Designing an antibody against a long-chain acyl-CoA synthetase

A glutamate on a helix sits at the centre of this site, with side chains from both antibody chains gathered around it. It belongs to our target, an animal long-chain acyl-CoA synthetase, which may be represented here by a single domain. Every structure and binding verdict below comes from prediction, and none from measurement.

The target sequence: MVHQVYVHGDSKKSCLIAVVVPELHPVEQWADKNGVQGDMESFCTNEKVKKTILDQMIAEGKKEQLKSFEQVKAITLIPEIFTVENGLLTPTLKFKRPALKIRFKQTFEDLYSTVPE

The starting antibody Fv: VH: EVQLQESGPSLVKPSQTLSLTCSVTGDSITRGYWSWIRKFPGNKLEYMGYISKKGRTYYHPSLKSRISITRDTSKNQYYLQLNSVTTEDTATYYCASRNLYVWGAGTTVTVSS VL: DIVLTQSPATLSVTPGDSVSLSCRASQSLIIFLHWYQQKSHESPRLLIKYASVLESGIPSRFSGSGSGTDFTLSINSVETEDFGMYFCQQAKDNLLTFGGGTKLEIK

Here is the predicted structure of the unmutated complex.
Amino acid sequence: MVHQVYVHGDSKKSCLIAVVVPELHPVEQWADKNGVQGDMESFCTNEKVKKTILDQMIAEGKKEQLKSFEQVKAITLIPEIFTVENGLLTPTLKFKRPALKIRFKQTFEDLYSTVPE
Amino acid sequence: EVQLQESGPSLVKPSQTLSLTCSVTGDSITRGYWSWIRKFPGNKLEYMGYISKKGRTYYHPSLKSRISITRDTSKNQYYLQLNSVTTEDTATYYCASRNLYVWGAGTTVTVSS
Amino acid sequence: DIVLTQSPATLSVTPGDSVSLSCRASQSLIIFLHWYQQKSHESPRLLIKYASVLESGIPSRFSGSGSGTDFTLSINSVETEDFGMYFCQQAKDNLLTFGGGTKLEIK
């Protein structure tokens, strides 16, 4: 259900957070089975979709035996992909971390505020 | 290129039903989500609701008892019905894609006795 | 409902001035805020999506910034065609809501 993921960490925090771009077709299939209506924009703000994706990410982390500080504990879904054209990827398709930190600065602060610790 | 155009009466009497049509060209209404928005005198915009690509609806909670959004896929049109109108329903009515990226030209409806 | 408060209500400028329009939300929108321009006798036109992404065909003098609850639309060197109403709109909730608008007018 995930197309792209930018994982963010803060050395002062005990866990990771992420910005996730969902994959439309798998999310639509899930939504049909679960009686959820929407388009990609509304799916990215739907709490059931977010919880489903986060639970899958946490389950994969547990299968890899990640410690708590290595696990993603909160996510934000966005519908816009990361590209060279929108300035979030380098020409070699790597994340431009400074640009992503600026783009999502408040989002990362908000996400960490929701993690119980 | 998707285009939307509203049509319907410009004057409706209080207690009657307001009925508007949105004609969509450039895409099938079964491939998108389609909405109605209104702009009151004084520039206040209100999102009224939408119809999904599968024909399911979402309505603004304050309108839910009076609103109906339907469609006719063979005509590539969708419709607004607003029952029991009052002068407070006087507005310019727009059809638009649900994400509000594409808007119709708008049609002004006055509710007056 | 998510309430959007736009300020100022009216902004009077001379062409060539640079301006900033504010939109404040009653709760965090993350980046789910869009900006629209509406000129007299026209329908709204999308300018900025997701707080800062310029829509195709919109002049580069327009830019957007902010996240969470505080958002800004900036116009660098206002042109005569830019006068009109500007609205912010949130897409965080299924019930979409709009700000009250800022009128940009010639001084």

Numbering runs sequentially along each chain. Antibody residues are marked heavy or light, and all others are the target's. The central glutamate, E41, meets heavy R98 and light H34, Y50 and A91. To one side, the heavy chain covers E28, D32 and the loop from Q37 to D39. To the other, the light chain reaches across P79 to R103. Each trial modifies the current lead, initially this starting design.

1. Heavy K53Y with light F32P makes predicted binding much weaker. Heavy K53 forms a salt bridge with E28, while light F32 rests on C44, T45 and P79. Removing both the charge and the ring plausibly costs grip at separate places, and the variant has no reliable placement.

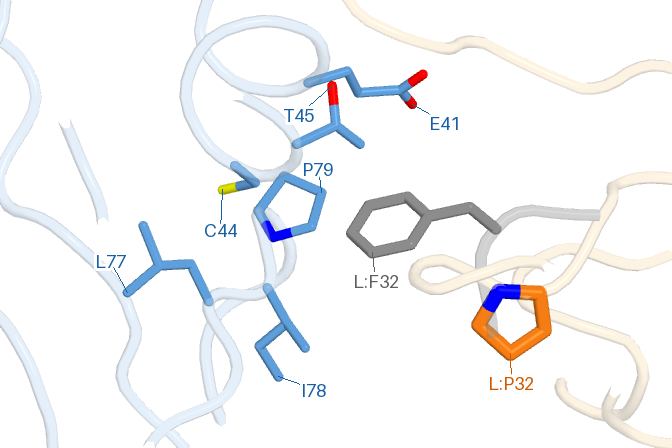
Light F32P near C44, T45 and P79, with the old side chain gray, the new one orange and target residues blue. In every panel, a dashed line is a polar contact in that particular model; only those that persist from model to model count as bonds in the text.

2. For light H34Y and K92Y, the computed result is far weaker binding. Light H34 hydrogen-bonds to E41, and light K92 to T45 through its own backbone. The larger tyrosine may crowd E41, but the variant's position is too uncertain to tell.

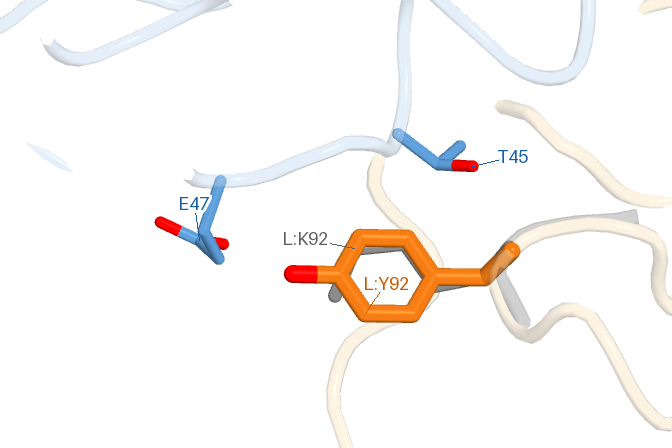
Light K92Y beside T45 and E47.

3. The change is light S52N, N94Q and L96Y, and the predicted verdict is destabilizing. Light S52 hydrogen-bonds to R103, while the other two, in CDR-L3, have no regular partner. No dependable complex emerges to show which matters.

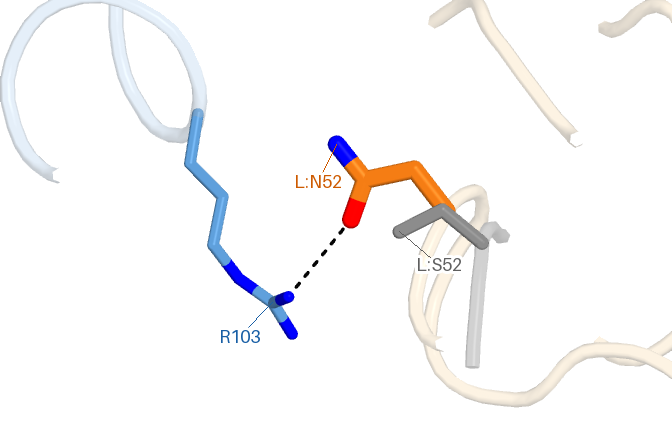
Light S52N next to R103.

4. Once heavy Y50R, heavy Y101L and light I30V are introduced, the modelled interaction weakens sharply. The heavy tyrosines only graze Q37 and E41 respectively, and light I30 lies against T76 and T107. The tyrosines may help support the loops, though the new arrangement is unresolved.

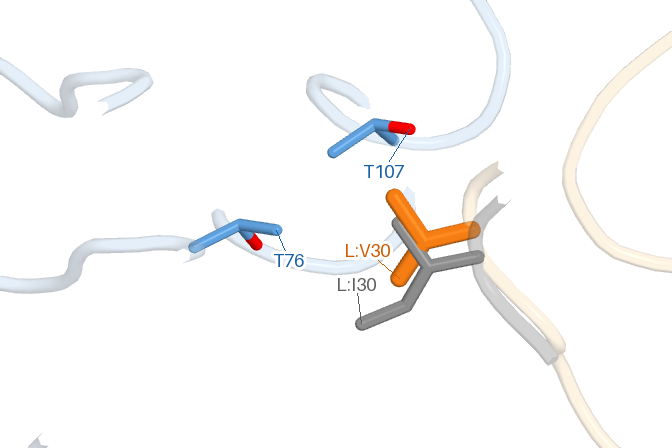
Light I30V near T76 and T107.

5. Light S52N with L96Y makes predicted binding weaker, again without a clear placement. One alters the partner of R103, and the other adds a ring in CDR-L3. Trial 3's decline therefore does not require light N94Q.

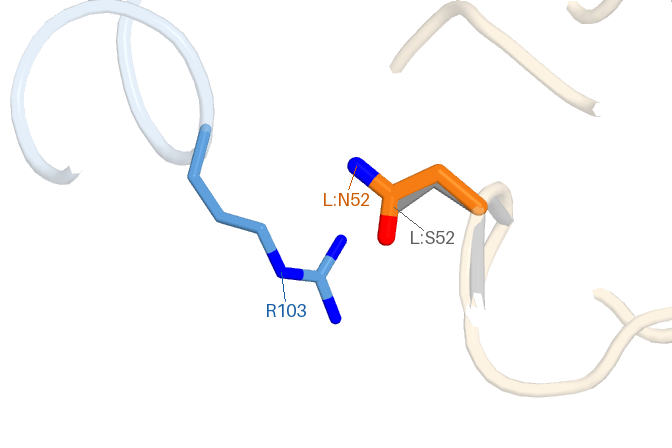
Light S52N by R103, with the variant overlaid on the earlier design's pose.

6. Light I30H, Y50Q and A51W yield weaker computed binding. Light Y50 hydrogen-bonds to E41, leans on P79 and reaches R103 through its backbone. Glutamine is unlikely to replace that ring's packing, but both neighbouring changes could contribute, and the complex is poorly defined.

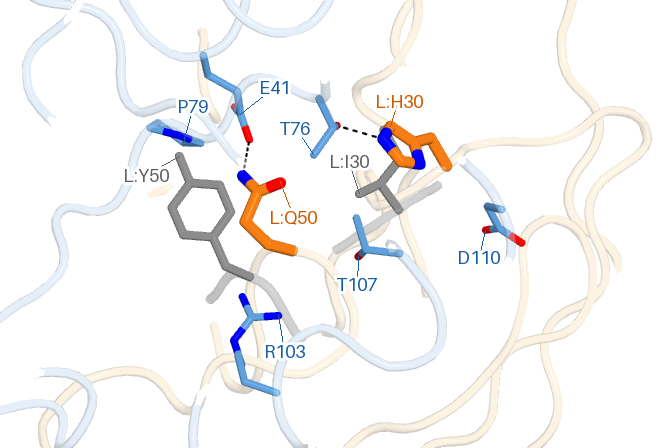
Light Y50Q and I30H among E41, T76, P79, R103 and T107.

7. For light I30S with A51I, the predicted verdict is strongly destabilizing. Serine offers T76 and T107 less surface than isoleucine, while the other substitution adds bulk where there is no lasting contact. Neither effect can be checked, since the variant does not settle on the target.

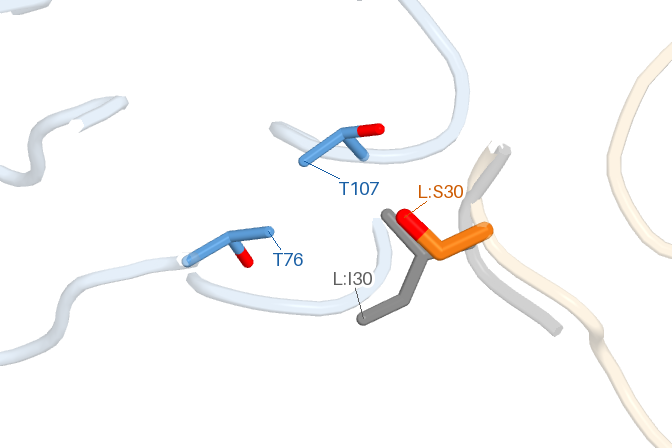
Light I30S near T76 and T107.

8. With heavy S52E, light F32Y and light S52T in place, the modelled interaction weakens greatly and its geometry becomes unclear. The heavy and light serines hydrogen-bond to Q37 and R103 respectively. Glutamate may be unwelcome facing a region rich in acids, and tyrosine adds a hydroxyl to the ring against C44.

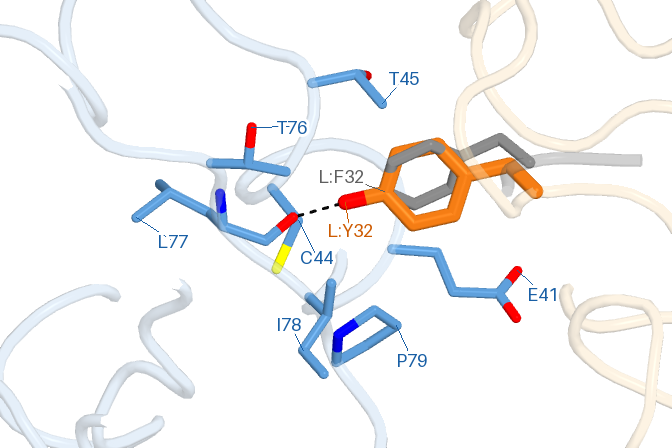
Light F32Y near C44, T45 and P79.

9. Heavy R31S, heavy R56K and light N94Q make predicted binding stronger. Heavy K56 lies against Q37 just as the arginine does, and the other positions remain without steady contacts. The contacts do not explain the gain. All three substitutions enter the current lead.

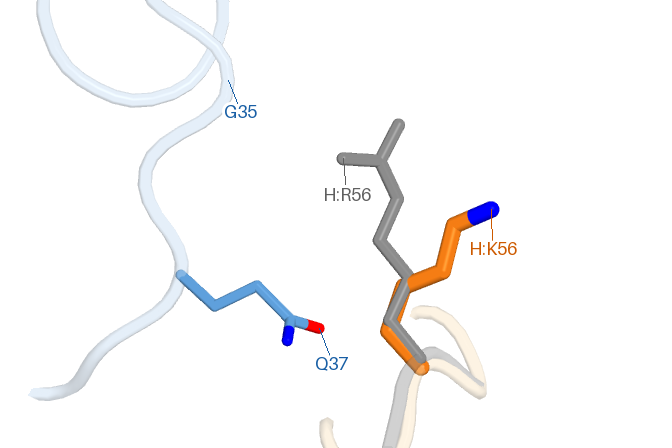
Heavy R56K beside G35 and Q37.

10. Heavy Y58L, light I31F and light S52N give much weaker computed binding. Light I31 sits against I78 and F104, light S52 holds R103, and heavy Y58 has no stable contact. The larger phenylalanine may not fit this lead, but no trustworthy structure confirms that.

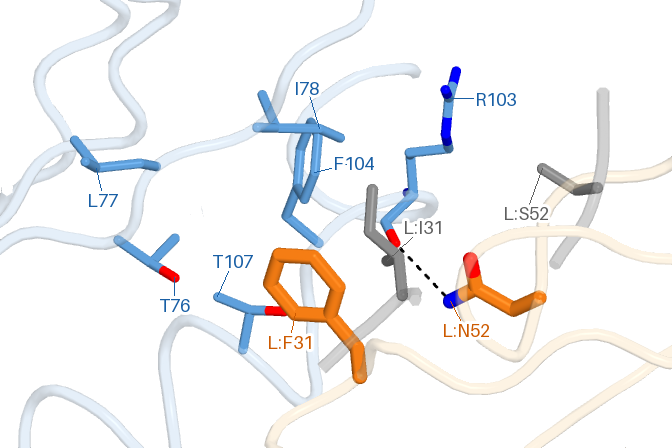
Light I31F and S52N near I78, R103 and F104.

11. The change is heavy Y58L with light I31F, and the predicted verdict is heavily destabilizing. Placement stays uncertain even with light S52 retained, so keeping the serine at R103 is not enough to rescue the pair.

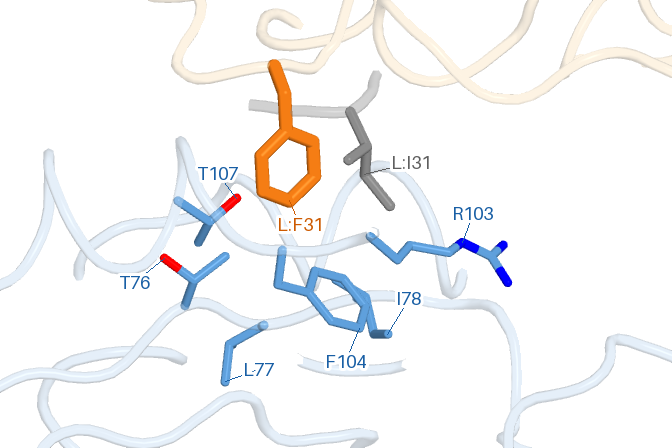
Light I31F near T76, I78 and F104.

12. Once light I31F and L96Y are introduced, the modelled interaction falls off steeply, leaving no credible complex. Both replace aliphatic side chains with rings. Heavy Y58 is intact, so suspicion shifts toward the position facing I78 and F104.

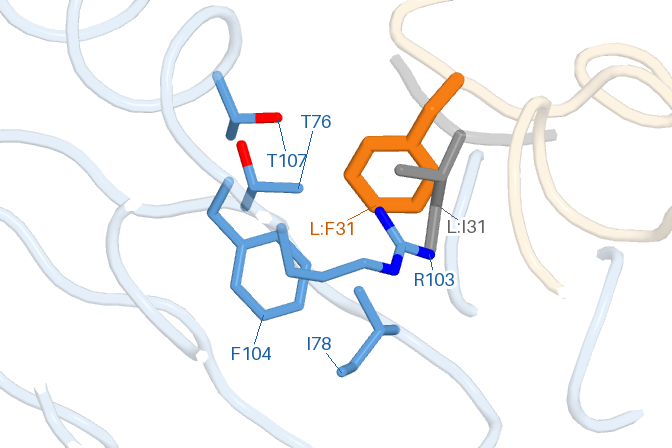
Light I31F beside I78, R103 and F104.

13. Light I31F with S52N makes predicted binding far weaker and the fit indeterminate. Together they alter the contacts at I78, F104 and R103. Phenylalanine is common to every decline on this lead, though it is never tested alone.

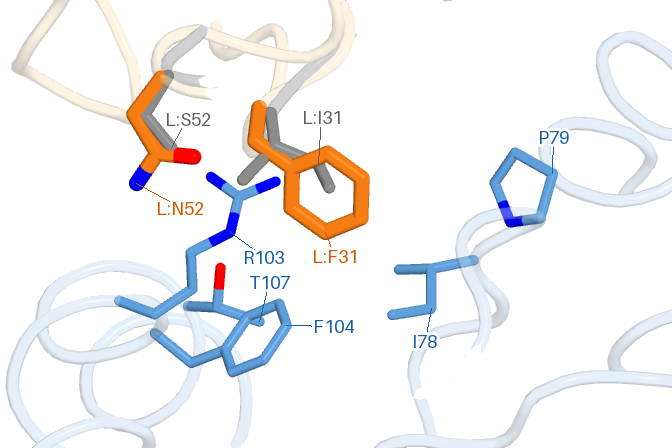
Light I31F and S52N near I78, R103 and F104, with the variant overlaid on the earlier design's pose.

14. For heavy L100T with light L96Y, the computed result is tighter binding. Unlike the leucine, light Y96 reaches E41, packing against it and forming a hydrogen bond, and light Q94 now touches S42. Heavy R98 loses its E41 salt bridge and D39 packing, and heavy S52 releases Q37. Heavy T100 makes no steady contact, but it may leave room for the tyrosine, which fares poorly in earlier combinations. Both join the current lead.

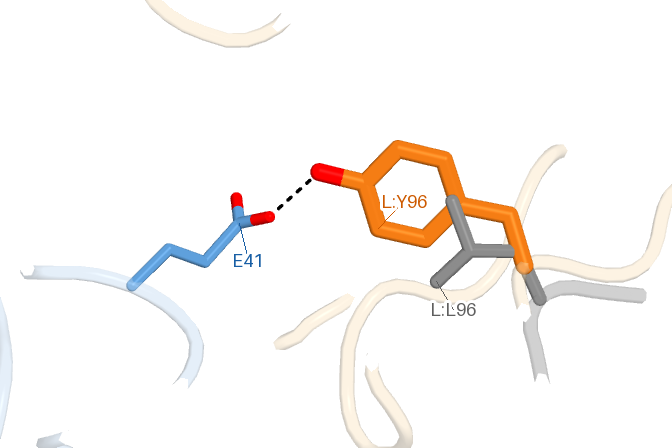
Light L96Y next to E41.

15. For heavy Y101W with light F32D, the predicted verdict is severely destabilizing. Heavy Y101 only brushes E41, while light F32 covers C44, T45 and P79. Aspartate trades that ring for a negative charge near E41, a plausible cause, although the variant cannot be placed reliably.

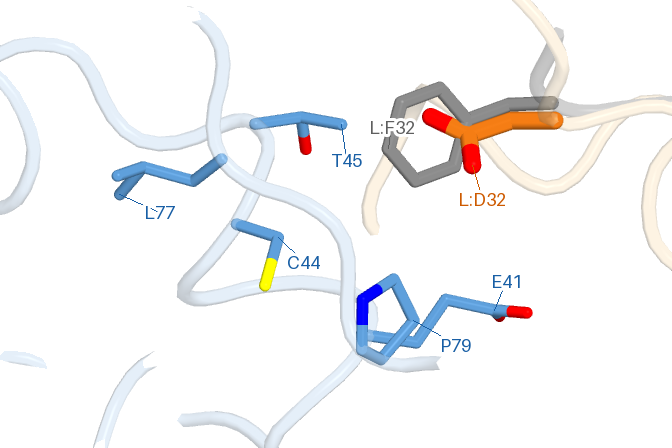
Light F32D near E41, C44, T45 and P79, with the variant overlaid on the earlier design's pose.

16. With heavy Y33R, heavy Y101I and light F32I introduced, the modelled interaction weakens drastically and has no clear geometry. Heavy Y33 lies over G38 and D39, where a flat ring probably suits the exposed backbone. The rings near E41 and C44 go too, so the blame cannot be divided.

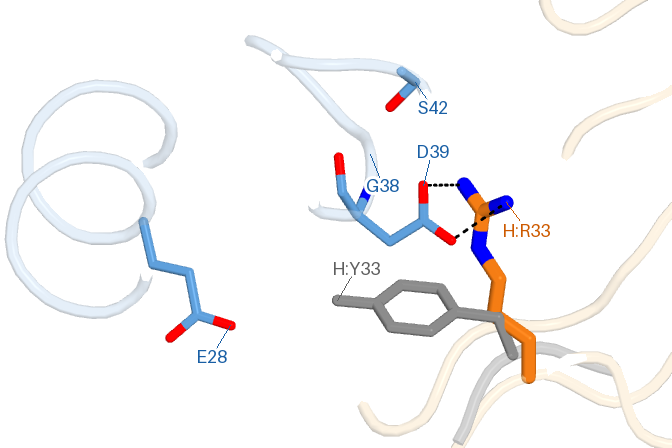
Heavy Y33R near E28, G38 and D39.

17. Heavy Y58L, light I31F and light S52N make predicted binding stronger. Light F31 rests on T76 instead of I78 and F104, light N52 hydrogen-bonds to both the side chain and backbone of R103, and heavy L58 still only skims Q37. Light V53 gains packing on R103, and light Q94 bonds to the Q37 backbone. In exchange, light I30 leaves T76, light F32 leaves P79, and light Y50 loses its R103 bond. These are trial 10's substitutions, so heavy T100 and light Y96 together appear to make them workable. All three are carried forward.

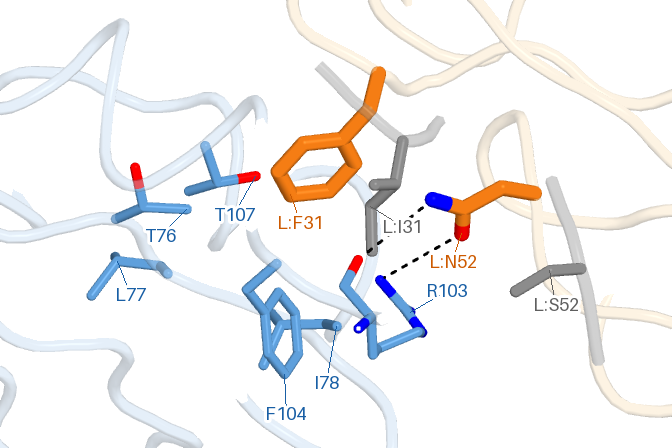
Light I31F and S52N among T76, I78, R103 and F104.

18. Heavy K53N, light Q94T and light Y96H give weaker computed binding. Heavy N53 loses the E28 salt bridge, and the shorter light T94 drops the Q37 bond and scarcely reaches S42. Light H96 keeps a hydrogen bond to E41 but not the packing. A new bond from heavy Y101 to E41 apparently cannot compensate.

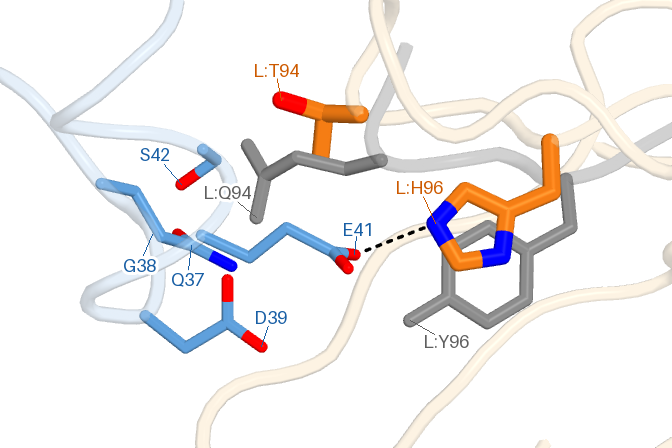
Light Q94T and Y96H near Q37, E41 and S42.

The best design is the one from trial 17, carrying heavy R31S, R56K, Y58L and L100T, and light I31F, S52N, N94Q and L96Y. It is predicted to bind far better than the start, with a confidently modelled interface.

Its sequence: VH: EVQLQESGPSLVKPSQTLSLTCSVTGDSITSGYWSWIRKFPGNKLEYMGYISKKGKTLYHPSLKSRISITRDTSKNQYYLQLNSVTTEDTATYYCASRNTYVWGAGTTVTVSS VL: DIVLTQSPATLSVTPGDSVSLSCRASQSLIFFLHWYQQKSHESPRLLIKYANVLESGIPSRFSGSGSGTDFTLSINSVETEDFGMYFCQQAKDQLYTFGGGTKLEIK

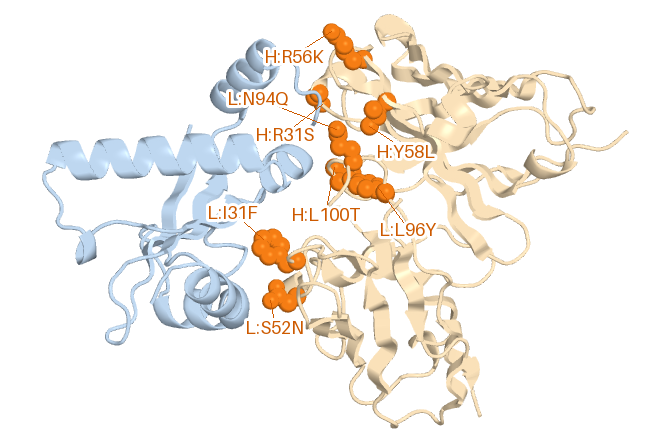
The whole final complex, with the target pale blue, the antibody pale orange and side chains that differ from the start as orange spheres.

What does this target want? The predictions favor surrounding E41 with hydrogen-bonding rings at light H34, Y50 and Y96, with light A91 tucked against it. They favor positive charges facing the acids: in the final model, heavy K53 pairs with E28, heavy K54 with D32, heavy R98 with D39 and E41, and light K49 with E80.

Aromatic side chains suit heavy Y33 over G38 and D39, and light F32 over C44 and T45. Amides suit the edges, with light Q94 at Q37 and light N52 at R103. Light N52 and F31 improve predicted binding only as part of a group, once heavy T100 and light Y96 are present.

The predictions argue against stripping those rings and charges, or adding acids near the acidic patch. Every variant that replaces light F32, light I30 or heavy Y101 does worse. Each carries other substitutions as well, so these are cautions about combinations, and a substitution deserves another look when its surroundings change.